Engineer: The target is the ribonuclease P protein component from Campylobacter.

Target sequence: MAKYARIRLNAEFSTIYKNAKKWHCEHASVYFLANENELKFAPVASKKIGNAIKRNKAKRRLRAVFASLYPKLKNGSYIITAKQSLISAPFSDLSKNLIWSISKIGAFK

Starting nanobody sequence: QLQLVESGGGLVQAGGSLRLSCTASGFGFLMGWFRQGPGKEREFVASIFTHNGETYYADSVKGRFTISRDNAKNTLYLQMNSLKSEDTAVYYCATPKYYDDSIEDPEYYDYWGKGTRVTVSS

Computed backbone of the complex, before any changes:
């Protein structure tokens, strides 16, 4: 059983982007829409990141950082979008970016 | 159910322009235009991510077609310039139920309009 659900519905992405608090950092942007009843996550990597291999790498890196953070997060929906620089960033820098962004949008418990 | 209605098709001379519209009962995160020419399968034309306006185009239409949207009106547009006879097709707007990376594959799109016919004459 997943410890959080994945955001999958096209309409759900639209609602979150419209209403979420957001923060833009060097390697990623974080969108957070509070919801006391669930914890959901989706990594997003657009074709501007590169080919499918690069986009999948970006998503895997975002999933890895989110997996380390989710026990400390408020319930709600998180969309984290990769920037091009994410592919080559040290993992520690990506982690710091996400921790900072989550702090700035008030999403830590 | 989500409904999509295209309009703006018609007969135009080669080199001319048309603007297609697609009115949706609700916008998804990913919206796209596809077309089906005579005796051909549906093919990707253009897509847009509605939250930030990021766009993608088939190589055959790059530089000639522009996809855009008006989120307040739930309306998707396709501006078609420098039309060629090869652009003759029924044009469809479409959106998937679920988002994934397969934005150019019509099999990943679940909701389709009925289409609007574009005929480019010489």
């Amino acid at each position: 059983m997943a410890k959080y659900a994945r955001i999958r519905l096209n309409a759900e992405f639209s609602t979150i982007y419209k209403n979420a608090k957001k923060w833009h950092c060097e390697h990623a942007s974080v969108y957070f829409l509070a919801n006391e009843n669930e914890l959901k996550f989706a990594p997003v990597a657009s074709k501007k990141i590169g080919n499918a291999i690069k986009r999948n790498k970006a998503k895997r890196r975002l999933r890895a950082v989110f997996a380390s953070l989710y026990p400390k997060l408020k319930n709600g929906s998180y969309i984290i979008t990769a920037k091009q620089s994410l592919i080559s960033a040290p993992f520690s820098d990506l982690s710091k970016n996400l921790i900072w962004s989550i702090s700035k949008i008030g999403a830590f418990k | 159910q989500l409904q999509l209605v295209e309009s703006g098709g018609g007969l135009v001379q080669a080199g001319g322009s048309l603007r297609l519209s697609c009115t949706a009962s609700g916008f998804g995160f990913l919206m796209g235009w596809f077309r089906q020419g005579p005796g051909k399968e549906r093919e990707f034309v253009a897509s847009i991510f509605t939250h930030n306006g990021e766009t993608y185009y088939a190589d055959s239409v790059k530089g000639r077609f522009t996809i855009s949207r008006d989120n307040a009106k739930n309306t998707l547009y396709l501006q078609m310039n420098s039309l060629k006879s090869e652009d003759t097709a029924v044009y469809y707007c479409a959106t998937p139920k679920y988002y994934d990376d397969s934005i150019e594959d019509p099999e990943y799109y679940d909701y389709w309009g009925k289409g609007t016919r574009v005929t480019v004459s010489s």

Analyst: All structures and binding outcomes here are predictions from modelled target–binder complexes, not measurements.

Engineer: Numbering sequentially along each chain, what does Thr55Ala in the binder do?

Analyst: The modelled interaction gets stronger. Neither threonine nor alanine keeps a steady contact with the target here, and the binder's neighbouring Glu54 loses its hydrogen bond to target Ser46, so the contacts don't explain the gain. This design becomes the baseline.

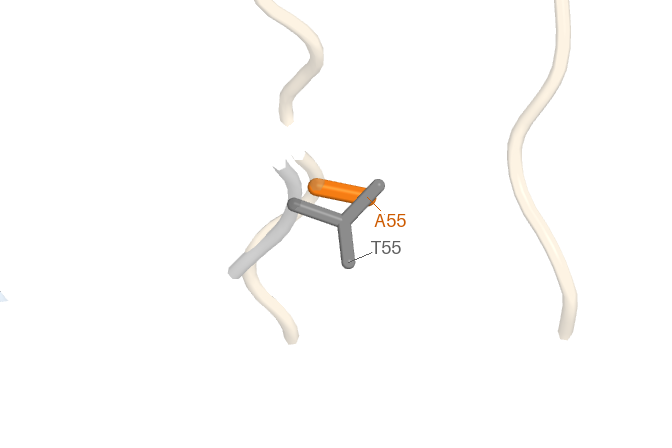
Thr55Ala is shown with the old side chain gray and the new one orange; target residues, blue in close-ups, are too distant to appear here. Only one of the repeated predictions is pictured each time, with dashes for its possible hydrogen bonds; the text follows the consensus of the predictions, so the two can differ.

Engineer: What about Phe29Leu with Lys97Glu?

Analyst: The pair is predicted to be highly deleterious. In the baseline, binder Phe29 lies against target Asn10, Phe13, Ser14 and Tyr17 along a helix, while binder Lys97 rests on target Leu9. Both also form backbone hydrogen bonds with Asn10. After the replacements, the binder cannot be placed reliably, and this design alone can't say which is responsible. Neither is kept.

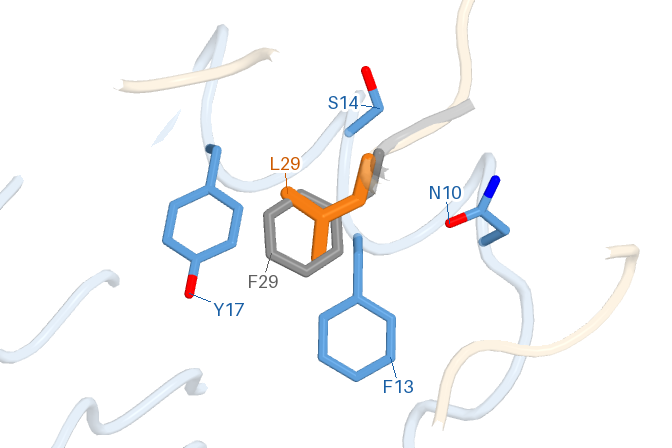
Phe29Leu is shown with target Asn10, Phe13, Ser14 and Tyr17.

Engineer: How does Glu54Asp fare?

Analyst: It is predicted to be neutral. Binder Glu54 only grazes target Ser46 and Lys48, whereas the shorter aspartate forms a salt bridge with Lys48. The cost of taking both charges out of water may cancel their attraction. The baseline keeps glutamate.

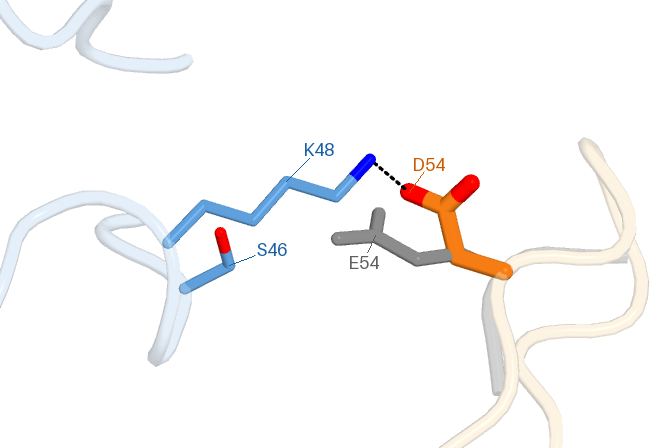
Glu54Asp appears beside target Ser46 and Lys48.

Engineer: And Lys97Ile?

Analyst: That replacement is expected to reduce affinity. The backbone hydrogen bond to target Asn10 survives, but the packing against target Leu9 goes. Lysine's long, flexible hydrocarbon stem probably reaches that leucine in a way the shorter, branched isoleucine cannot. Lysine stays.

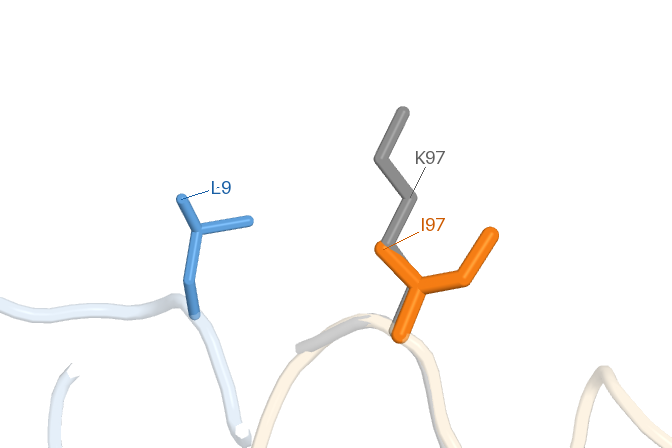
Lys97Ile is drawn with target Leu9.

Engineer: What happens with Glu54Tyr?

Analyst: The predicted effect is strongly negative, so the baseline stands. Glutamate makes only glancing contact with target Ser46 and Lys48, yet with tyrosine no dependable binding arrangement emerges. Since aspartate is tolerated, this position may need a negative charge near the lysine, or may lack room for a ring.

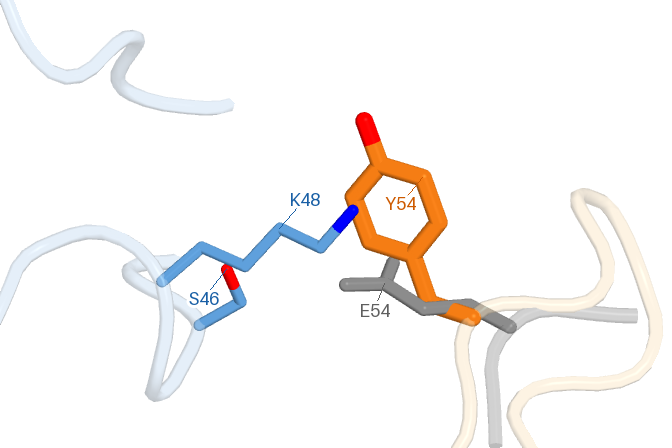
Glu54Tyr is shown near target Ser46 and Lys48.

Engineer: Suppose the design combines Lys97Glu and Tyr98Gln.

Analyst: The modelled interaction gets much weaker, and both are dropped. Binder Lys97 and Tyr98 normally lie against a target loop, with lysine on Leu9 and tyrosine on Arg8 and Leu9. Glutamine lacks the broad aromatic face, and glutamate reverses the charge. Either could matter, but the new complex is too uncertain to read contacts from.

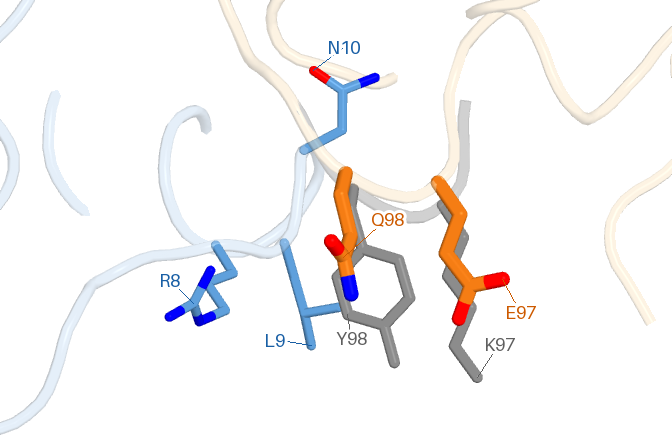
Lys97Glu and Tyr98Gln appear with target Arg8, Leu9 and Asn10.

Engineer: What about Glu54Asp together with Lys97Glu?

Analyst: This design is predicted to be severely damaging. It has no trustworthy placement, so I can't follow the baseline's contacts from binder Lys97 to target Leu9 and Asn10. Glu54Asp alone is neutral, which points to Lys97Glu as the likely cause. Although the target is rich in basic residues, an acid seems unsuited to this spot beside a leucine. The baseline is unchanged.

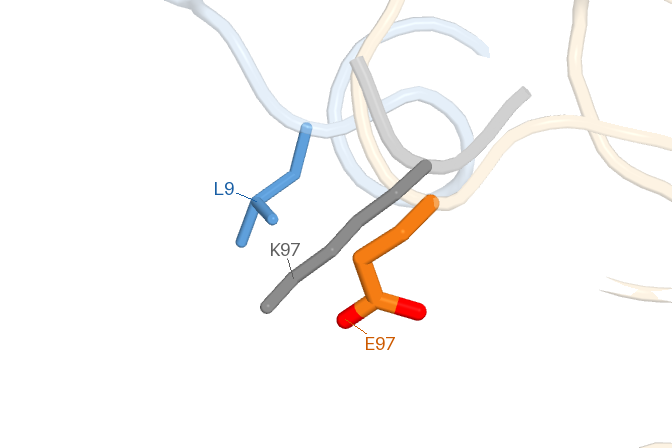
Lys97Glu is shown next to target Leu9.

Engineer: How do Phe29Glu and His51Leu do together?

Analyst: They are expected to reduce affinity sharply and aren't retained. Binder Phe29 covers the helix face bearing target Phe13 and Tyr17, and binder His51 also leans on Tyr17. A charge against that aromatic patch is plausibly costly, but the altered binder has no reliable position, and the histidine replacement may contribute too.

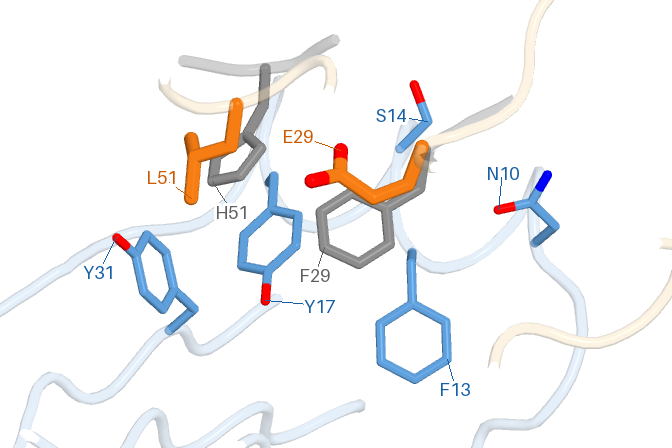
Phe29Glu and His51Leu are drawn with target Asn10, Phe13, Ser14, Tyr17 and Tyr31.

Engineer: And Phe29Leu with Phe49Asn?

Analyst: The predicted effect is positive, and both enter the baseline. Binder Leu29 keeps the backbone hydrogen bonds to target Asn10 and the packing against Phe13, Ser14 and Tyr17, though it no longer packs against Asn10. A smaller hydrophobic side chain apparently suffices, casting further suspicion on Lys97Glu in the earlier pairing. Binder position 49 has no lasting target contact before or after, so the gain is unexplained and can't be assigned to either replacement.

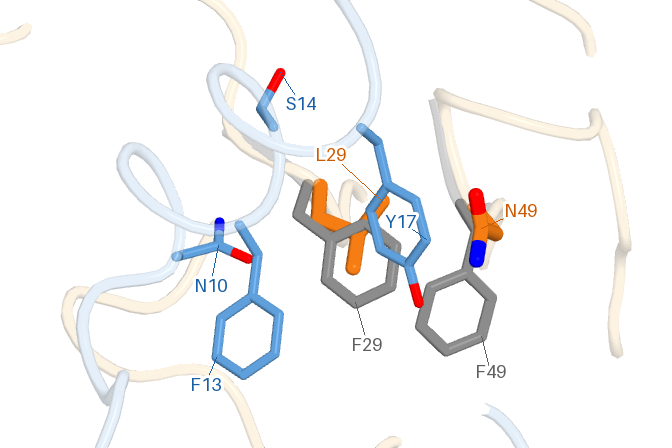
Phe29Leu and Phe49Asn are shown with target Asn10, Phe13, Ser14 and Tyr17.

Engineer: From there, what do Leu29Phe and Ile103Leu do?

Analyst: The modelled interaction gets weaker. The restored phenylalanine keeps the backbone bonds to target Asn10 and touches Phe13 and Tyr17, but misses Ser14. At binder position 103, leucine sits against target Lys47 just as isoleucine does. A subtle difference in fit at either site could be responsible, and neither change is kept.

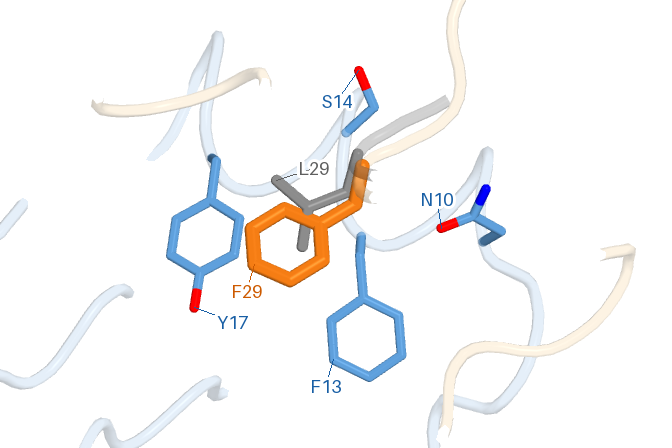
Leu29Phe appears with target Asn10, Phe13, Ser14 and Tyr17.

Engineer: What if Leu29Phe comes with Gly28Asn?

Analyst: That combination is predicted to be deleterious, so the baseline holds. Binder Gly28 just brushes target Asn10, Ala11 and Ser14. Asparagine packs against Asn10, but binder residue 29 loses its backbone-to-backbone hydrogen bond to that residue, while binder Glu54 regains its bond to target Ser46. A side chain at 28 may shift the binder's loop, though its effect isn't isolated.

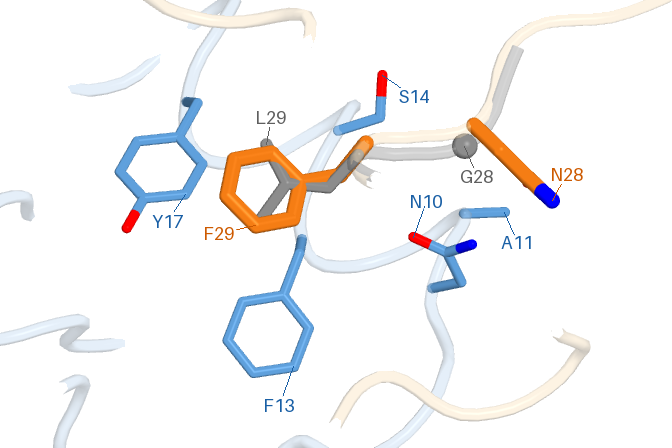
Gly28Asn and Leu29Phe are drawn with target Asn10, Ala11, Phe13, Ser14 and Tyr17.

Engineer: How about Gly28Thr with Asn49Leu?

Analyst: A large negative effect is predicted, and both are discarded. Threonine turns glycine's faint contact into a hydrogen bond with target Asn10, while binder position 49 still doesn't engage the target. Binder Leu29 loses its backbone-to-backbone bond to Asn10. Seeing that loss again suggests glycine lets the backbones meet, although Asn49Leu could also act through the nanobody's own structure.

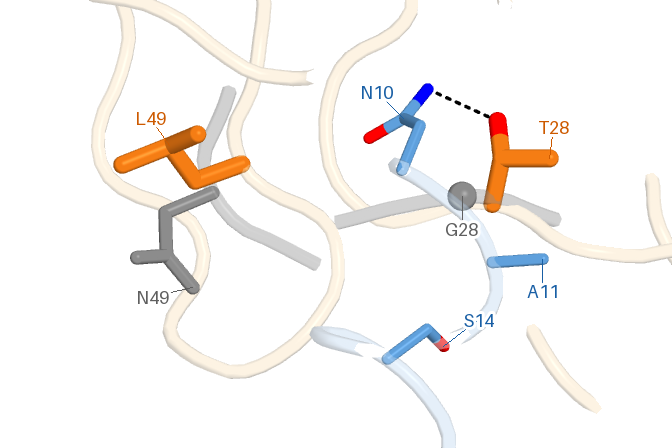
Gly28Thr and Asn49Leu are shown with target Asn10, Ala11 and Ser14.

Engineer: And Gly28Phe with Tyr98Gly?

Analyst: These are predicted to be very damaging, and the baseline stays. One adds bulk beside target Asn10, and the other removes the ring lying on target Arg8 and Leu9. Crowding and lost packing are both plausible, but there is no credible complex to inspect.

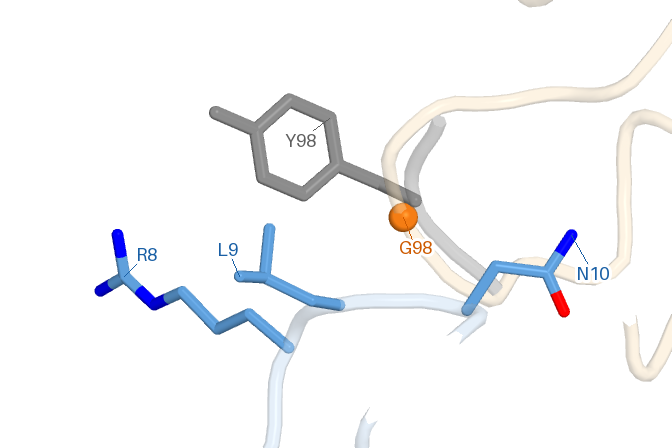
Tyr98Gly appears beside target Arg8, Leu9 and Asn10.

Engineer: What does Leu30Asp do alone?

Analyst: It is expected to reduce affinity. Both residues make a backbone hydrogen bond to target Asn10, so the contacts offer no explanation. Leucine may support the binder's loop in a way a charged side chain can't, and it remains in the baseline.

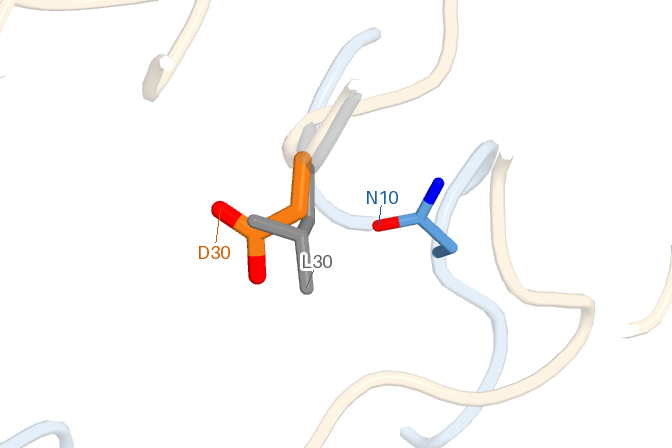
Leu30Asp is drawn with target Asn10.

Engineer: How does Lys97Val compare with the baseline?

Analyst: The predicted effect is negative, so lysine is retained. Like isoleucine, valine preserves the backbone bond to target Asn10 but gives up contact with Leu9. This supports the idea that hydrophobic character without reach isn't enough here.

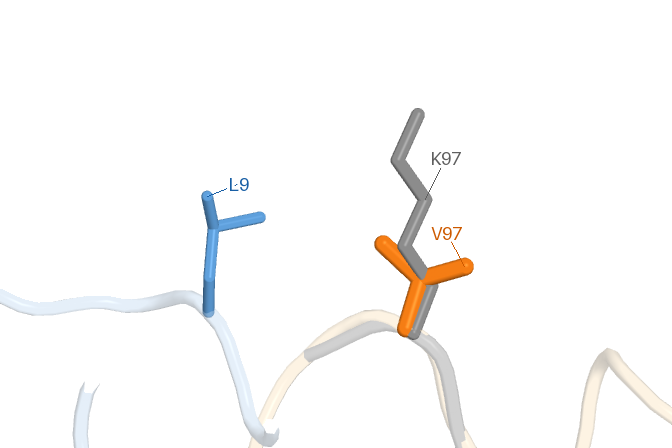
Lys97Val is shown beside target Leu9.

Engineer: What about Tyr56Thr with Glu107Lys?

Analyst: The pair is expected to enhance affinity greatly, and both join the baseline. Binder Tyr56 rests against target Lys47, whereas the smaller threonine hydrogen-bonds to it, and binder Ile103 stops packing against that lysine. Binder position 107 has no steady target contact with either charge. A compact hydroxyl side chain may suit Lys47, or the charge reversal may act indirectly; their contributions can't be separated.

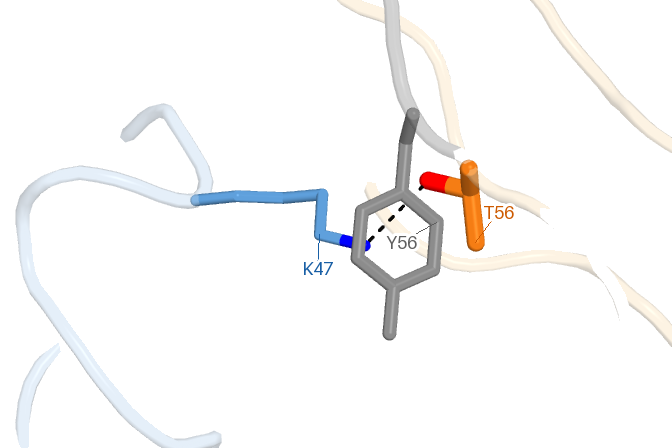
Tyr56Thr appears with target Lys47.

Engineer: Which design is best overall?

Analyst: The one carrying Phe29Leu, Phe49Asn, Thr55Ala, Tyr56Thr and Glu107Lys. Its modelled interaction is much stronger than the starting nanobody's, and its interface is predicted with confidence.

Final sequence: QLQLVESGGGLVQAGGSLRLSCTASGFGLLMGWFRQGPGKEREFVASINTHNGEATYADSVKGRFTISRDNAKNTLYLQMNSLKSEDTAVYYCATPKYYDDSIEDPKYYDYWGKGTRVTVSS

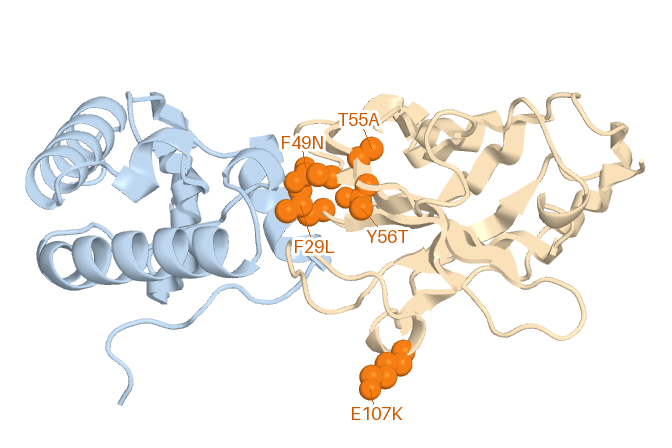
The whole final complex is shown with the target pale blue, the binder pale orange and the side chains that differ from the start as orange spheres.

Engineer: What does this target want from a binder?

Analyst: The predictions favor an interface centred on target Asn10, which hydrogen-bonds to binder Thr95 and the backbones of Leu29, Leu30, Pro96 and Lys97. They favor a hydrophobic residue at binder position 29 against target Phe13 and Tyr17, with binder His51 meeting target Tyr17 and Tyr31. Along the target's Arg8–Leu9 loop, they favor the binder's long Lys97 and aromatic Tyr98. Binder Tyr99 bonds to the backbone of target Arg8, and binder Asp101 forms salt bridges with target Arg55 and Lys59, though neither binder position is varied.

Elsewhere on the binder, the favored pattern is glycine at 28, leucine at 30, an acid at 54 and, at least alongside Lys107, threonine at 56 facing target Lys47. The predictions argue against short branched or acidic residues at 97, aspartate at 30 and tyrosine at 54. More tentatively, because the evidence comes from paired replacements, they also disfavor a side chain at 28, an acid at 29 and loss of the ring at 98.